# A minibinder against a Virgisporangium PH domain-containing protein

Target, a PH domain-containing protein from Virgisporangium: MEPRAKTRRLLDRLVAAAKRTGADAATVCRHLPILHSCLPKDDEPVLVARASRPGDRASYLLLLTNRRLVVTRETRVLRRQHLHLNADPRHLMDVIWTPEPQLGAIALSATAIDGVREHFWIRTAAVEASAAALHRVFGREPVFV

Starting minibinder: NESAEDRIFRVIRDGVRALQDPELTEEEKIEAGAKAVREVLRLIRRSERDPDDPVPPVSLWSIERALRRIRRLIRRLRRALA

In silico complex, binder last:
């Protein structure tokens, strides 16, 4: 398969997943080079959503597959993308998420292999479907407040 | 059979757990963290010589982040002992 065809097919899948949560195609396109470099061959996106972190005004894009949790950061002014997290879900510990349907969000926290506790606010128009995606990958039930 | 990647992440996890173990002395924590760093670097070098058991490039980001954190924790512990 030609490299351009593989990249286009990945983009189409990422955009489709982003549409389900309300993230726009332009955002996916800006983050695509980093996302492509982080995914194993034939990996399938399970969840693509905009995200934020407490105390950080930058915007984030979160990509979940069965093999990877990838979070990229975009700076506010220059709109430069950087890799924030690239982890194997099996190496994340104490994974907890709390759906907030009235806010269109899910609070996700997890401890990375290096002991750092990560916190993300996942923004999603489809809170129930997004929570199901987290359950599918992590095999755990959400925590309700 | 445990891959080089799996062994590296196990060594990292064990080192971080030791650095966080309240039953260990600061000296014991420093030694455990330093040992974890040396072993990870040894396993990376061995993997580079073994074409049948490479560390995937996507994993190197996480490994490097973990090594930086372990080194930072060791440095803080050493200052506390000085």
């Amino acid at each position: 398969m030609e490299p351009r065809a593989k990249t286009r097919r990945l983009l189409d899948r990422l955009v489709a997943a982003a549409k389900r949560t309300g993230a726009d195609a332009a955002t996916v396109c800006r983050h695509l080079p980093i996302l492509h470099s982080c995914l194993p061959k034939d990996d399938e996106p399970v969840l693509v959503a905009r995200a934020s972190r407490p105390g950080d005004r930058a915007s984030y894009l979160l990509l979940l597959t069965n093999r990877r949790l990838v979070v990229t950061r975009e700076t506010r002014v220059l709109r430069r993308q950087h890799l924030h997290l690239n982890a194997d879900p099996r190496h994340l510990m104490d994974v907890i998420w709390t759906p907030e349907p009235q806010l269109g969000a899910i609070a996700l926290s997890a401890t990375a292999i290096d002991g750092v506790r990560e916190h993300f606010w996942i923004r999603t128009a489809a809170v129930e479907a997004s929570a199901a995606a987290l359950h599918r990958v992590f095999g755990r039930e959400p925590v309700f407040v | 059979n445990e891959s080089a990647e799996d062994r590296i992440f196990r060594v990292i996890r064990d080192g971080v757990r030791a650095l966080q173990d309240p039953e260990l002395t600061e000296e014991e924590k420093i030694e455990a963290g330093a040992k974890a760093v040396r072993e990870v670097l040894r396993l990376i070098r061995r993997s580079e010589r073994d074409p049948d058991d490479p560390v995937p490039p996507v994993s190197l980001w996480s490994i490097e982040r973990a090594l930086r954190r372990i080194r930072r924790l060791i440095r803080r512990l050493r200052r506390a002992l000085a």

All structures here were predicted, and every effect on binding was judged from a model's scoring of the interface, not measured.

## Helix 1

The first variant changed E to R at binder position 5, where the glutamate had no steady target contact. The predicted loss was large, and the starting design remained the template. No reliable pose emerged, and the contacts did not explain why.

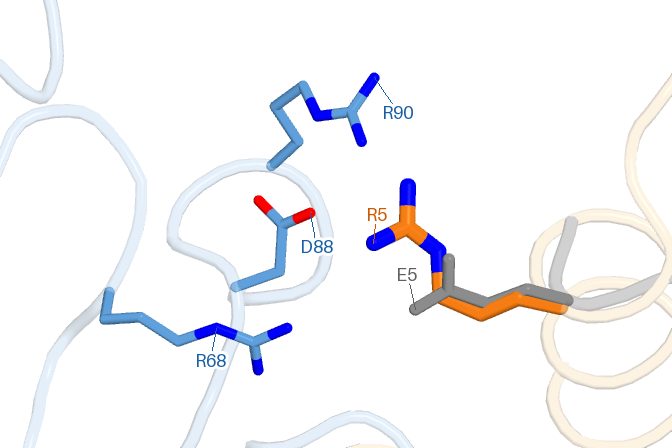
E to R at 5, overlaid on the template's pose near target R68, D88 and R90, with the old side chain gray, the new orange and target residues blue. Throughout, dashed lines are the polar contacts of just the one model drawn; a bond that most other predictions lack is treated as absent in the text.

Next came I to K at position 12, which had rested against target I113. By the model, this variant was far less likely to bind. It could not be placed confidently, probably because a charged group suited that hydrophobic contact poorly.

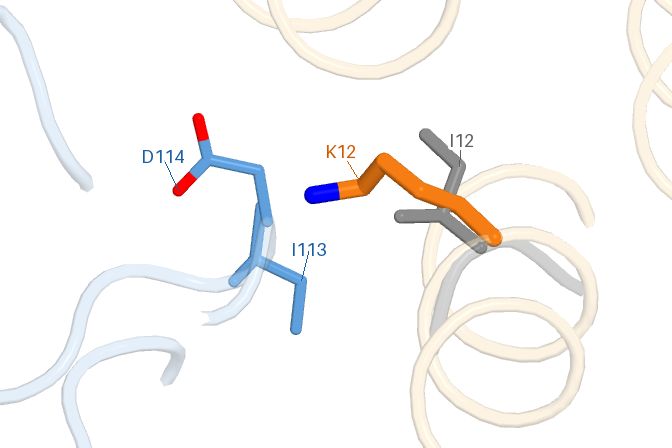
I to K at 12, overlaid on the template's pose beside target I113 and D114.

## Helix 3 and the target's strands

W to M at position 61 replaced a ring lying along target strand residues L83, H84, L85 and N86. The variant was far inferior by the score, with no dependable pose. A thin, flexible methionine presumably could not cover the strand as the broad indole had.

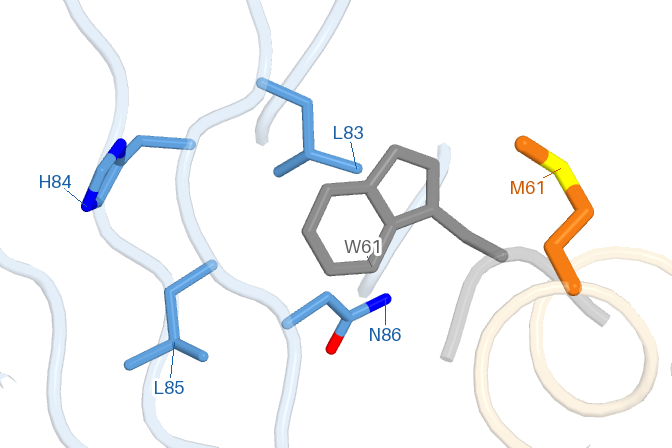
W to M at 61, with target L83 through N86.

R to Q at position 65 altered a residue that packed against target D114 and formed salt bridges with both D114 and E118. A large predicted loss followed. The model found no convincing pose, suggesting that this acidic pair needed a positive partner.

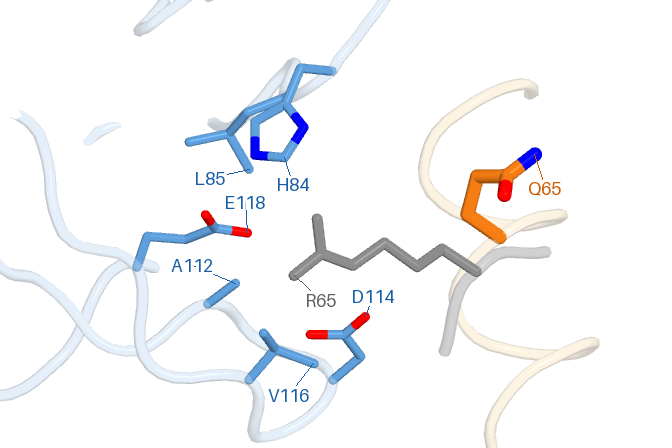
R to Q at 65, with target H84, D114 and E118.

## The N-terminal end of helix 1

I to V at position 8 trimmed a side chain with no steady hold on the target. This was a predicted gain, and the variant became the template. V8 made no steady contact either, so any benefit was presumably indirect.

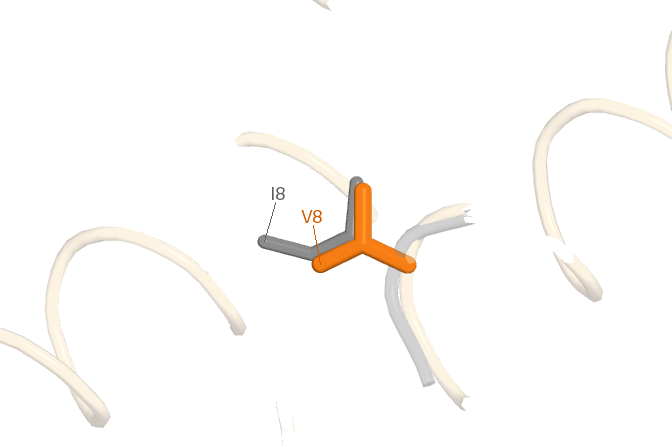
I to V at 8, with no target residue close enough to draw.

In this template, binder E5 lay near the like charge of target D88, and the next mutation was E to I at position 5. The variant was much less likely to bind, by the model, and had no trustworthy pose. Removing the apparent repulsion had helped neither here nor with arginine. Perhaps the glutamate stabilized the start of its own helix.

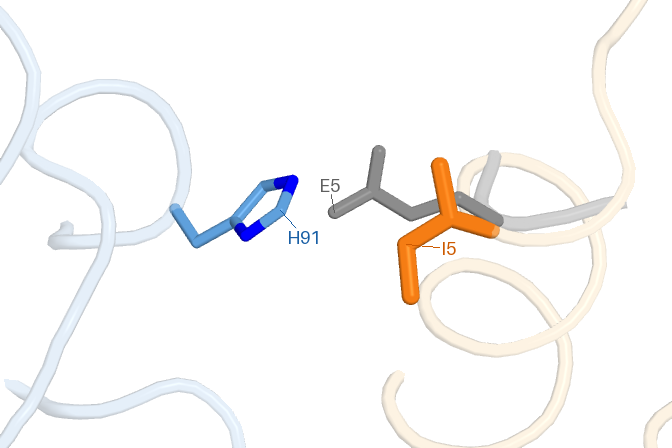
E to I at 5, overlaid on the template's pose near target H91.

## Helix 3 near the target's R68

V to Y at position 58 enlarged a residue that touched target C38 and R68 and had a backbone hydrogen bond to N86. The variant was far superior by the score and took over as template. Y58 kept those contacts, reached target P40 and added a backbone hydrogen bond to R68. Better seating against these loops probably accounted for the difference.

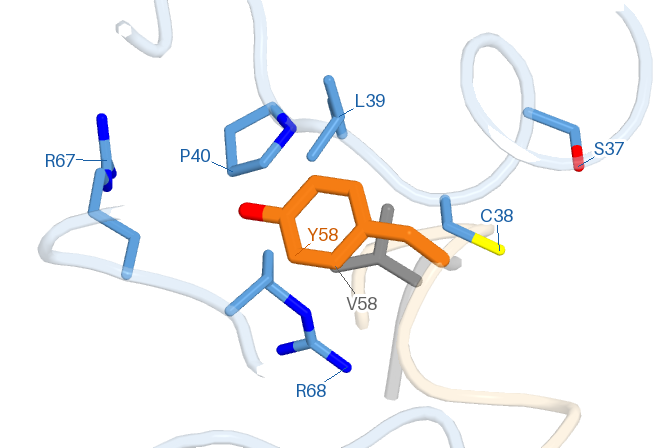
V to Y at 58, with target C38, P40, R67 and R68.

S to E at position 62 replaced a serine hydrogen-bonded to the backbone of target N86. By the model, the variant was more likely to bind, so it was carried forward. E62 formed a salt bridge with target R68, hydrogen-bonded to H91 and the D88 backbone, and packed against A87, H91 and I113. Binder Y58 also picked up a hydrogen bond to target R67. The longer, acidic side chain apparently reached partners that serine could not.

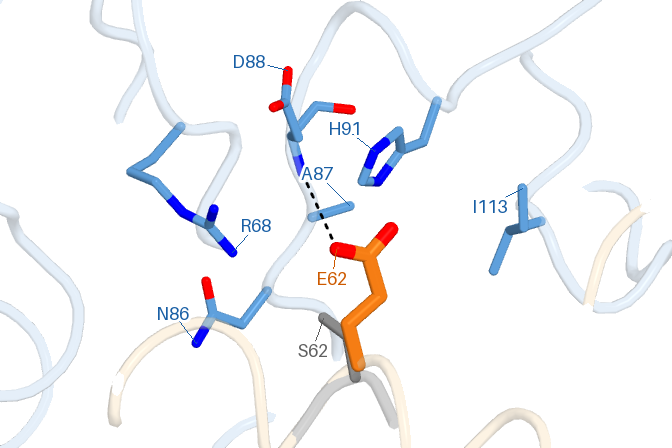
S to E at 62, with target R68, A87, D88, H91 and I113.

## The D114 loop and the neighboring strands

Binder V16 sat against target D114 in helix 1, and the next variant changed V to P at position 16. The result was a large predicted loss. P16 had no steady target contact, although binder R65 now packed on D114. Proline, lacking an amide hydrogen, probably distorted the helix.

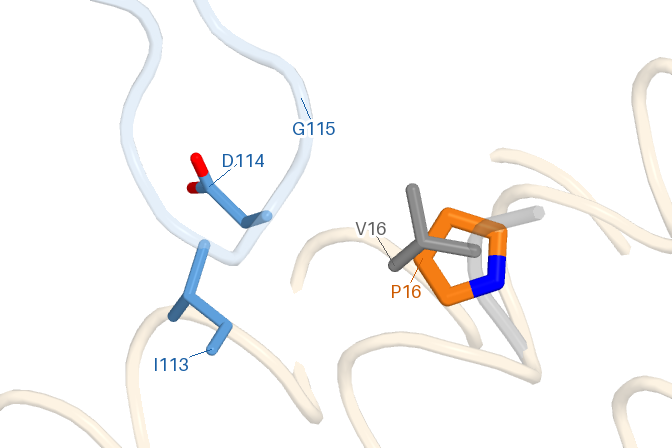
V to P at 16, with target I113, D114 and G115.

W to V at position 61 shrank the side chain covering target L83 through N86. This variant was inferior by the score. V61 only grazed L83 and N86, while binder Y58 lost its backbone bond to target R68 and binder E62 its packing on H91 and I113. As with methionine, the strand seemed to need a broader partner.

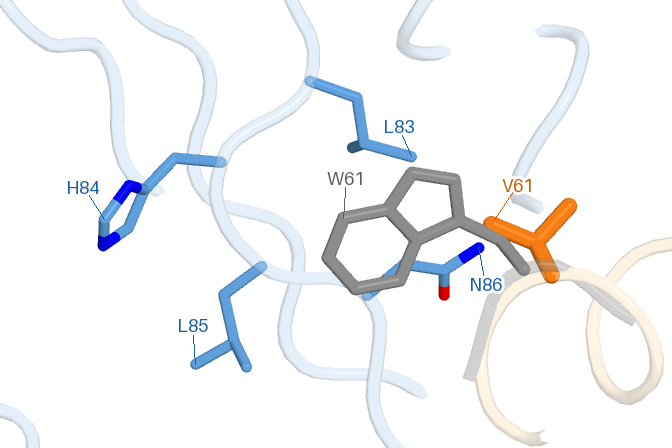
W to V at 61, with target L83 through N86.

R to V at position 69 took the charge off a residue lying against target D114 and V116. Predicted binding was essentially unchanged, and the template kept its arginine. V69 made the same contacts, though binder E62 slipped off target I113. Packing apparently mattered more here than charge.

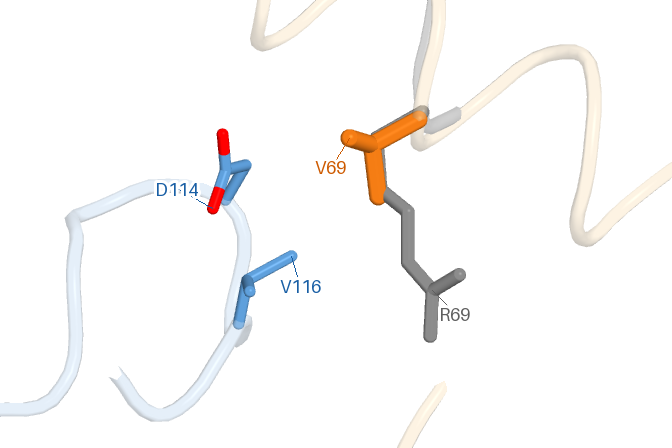
R to V at 69, with target D114 and V116.

R to Y at position 65 replaced an arginine that now bonded to the backbone of target H84 as well as bridging to D114 and E118. The model rated the variant far less likely to bind. Y65 merely brushed target L83, and binder Y58 lost C38 and both backbone bonds. New packing of binder W61 on target S37 and binder E62 on target N86 suggested that the helix had shifted without its charged anchor.

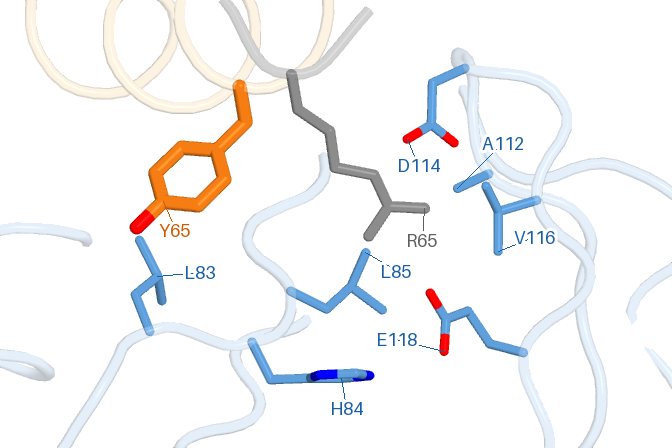
R to Y at 65, with target L83, H84, D114 and E118.

A to N at position 66 enlarged a residue in only glancing contact with target I113 and D114. The variant proved much inferior by the score. N66 hydrogen-bonded to the D114 backbone, but binder E62 lost target I113 and binder R69 lost target V116. The extra bulk may have wedged the surfaces apart.

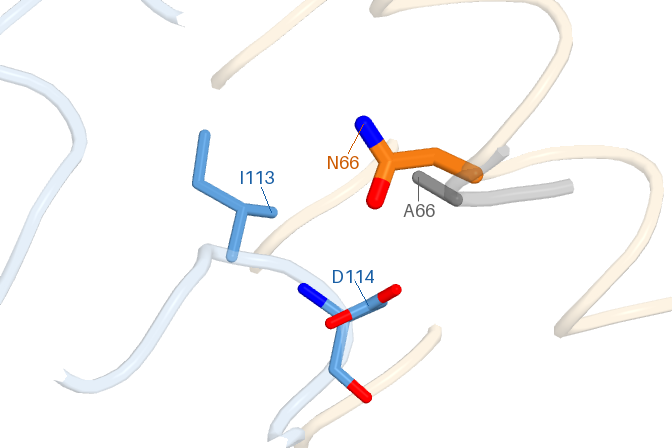
A to N at 66, with target I113 and D114.

## H91, R68 and the acidic pair

F to Y at position 9 added a hydroxyl to the helix 1 ring that leaned on target H91. It brought a large predicted loss. Y9 touched both H91 and I113, while binder E62 stopped packing on H91. The hydroxyl may have crowded that site, though the contacts hardly explained so large an effect.

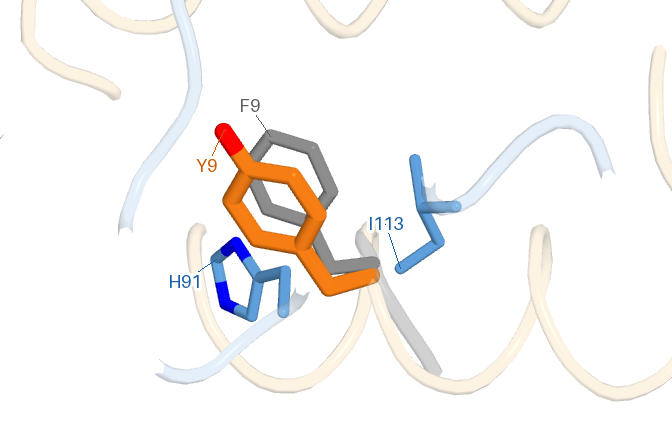
F to Y at 9, with target H91 and I113.

Y to E at position 58 removed a ring that touched target C38, P40 and R68, from a residue that also hydrogen-bonded to R67 and, through backbone, to R68 and N86. The variant was about as likely to bind, by the model, and the template stayed. E58 retained only P40 and the two backbone bonds. These, more than the ring itself, probably explained the earlier predicted gain with tyrosine.

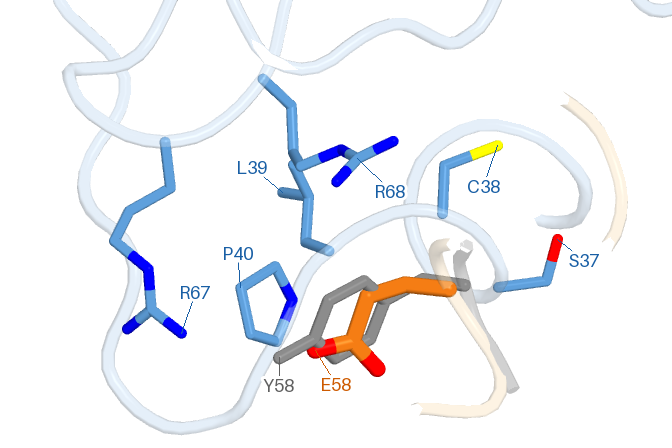
Y to E at 58, with target C38, P40, R67 and R68.

R to A at position 65 stripped away the side chain that reached target H84, D114 and E118. The predicted loss was large. A65 had no steady contact, and binder Y58 lost its backbone bond to target R68. Every neutral replacement tried had now fared poorly, pointing to the salt bridges as the likely reason.

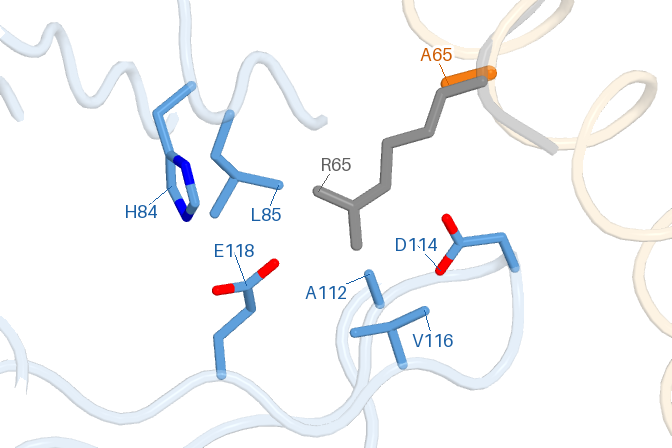
R to A at 65, with target H84, D114 and E118.

Y to P at position 58 changed both the side chain facing target C38, P40 and R67 and the backbone engaging R68 and N86. By the score, this variant was far inferior. P58 barely reached C38, R68 and N86, and the hydrogen bonds disappeared. Binder A66 settled onto target D114 while binder E62 left I113. Proline probably disrupted the backbone arrangement that tyrosine and glutamate shared.

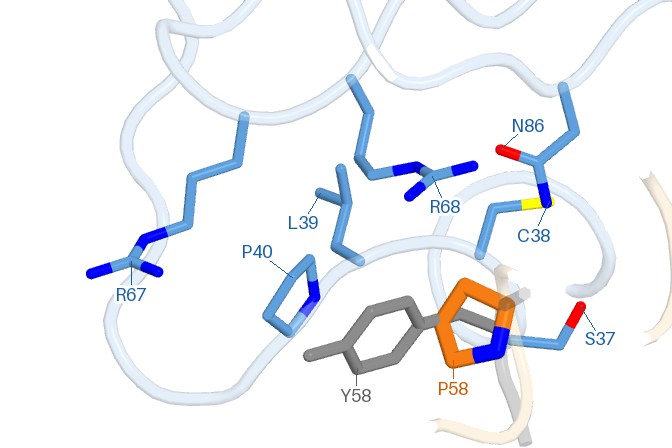
Y to P at 58, with target C38, R68 and N86.

E to K at position 62 reversed the charge of the residue that bridged to target R68 and contacted A87, D88, H91 and I113. The variant was much less likely to bind, by the model, and gave no credible pose. Lysine would presumably repel R68 and could not accept the glutamate's hydrogen bonds.

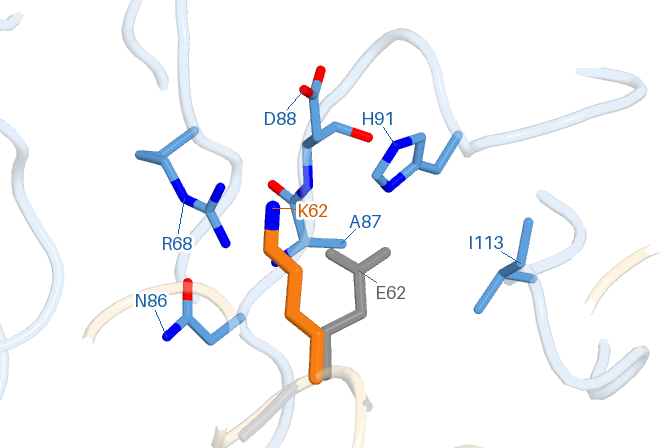
E to K at 62, overlaid on the template's pose near target R68, D88 and H91.

## The whole interface

The best design carried I to V at 8, V to Y at 58 and S to E at 62. It was far superior to the start by the score, with a confidently predicted interface.

Final minibinder: NESAEDRVFRVIRDGVRALQDPELTEEEKIEAGAKAVREVLRLIRRSERDPDDPVPPYSLWEIERALRRIRRLIRRLRRALA

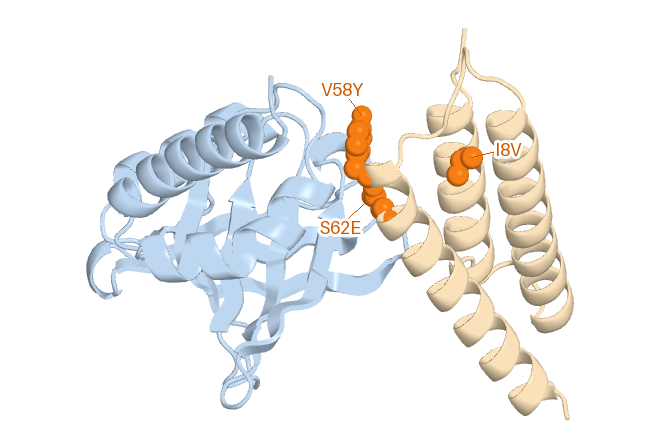
The final complex, with the target pale blue, the binder pale orange and the mutated side chains as orange spheres.

The predictions favored a binder anchored through helix 3: tryptophan at 61 along target L83 through N86, glutamate at 62 facing R68 and H91, and arginine at 65 spanning D114 and E118. Position 58 did best with tyrosine or glutamate, both preserving backbone bonds to target R68 and N86. Position 66 preferred a small side chain, while 69 accepted arginine or valine. On helix 1, the model favored nonpolar residues at 9, 12 and 16 against target H91, I113 and D114, along with binder E5 and V8 for reasons the contacts left open.

The predictions argued against proline at 16 or 58, positive charge at 5, 12 or 62, a neutral residue at 65, a smaller one at 61, and even an added hydroxyl at 9.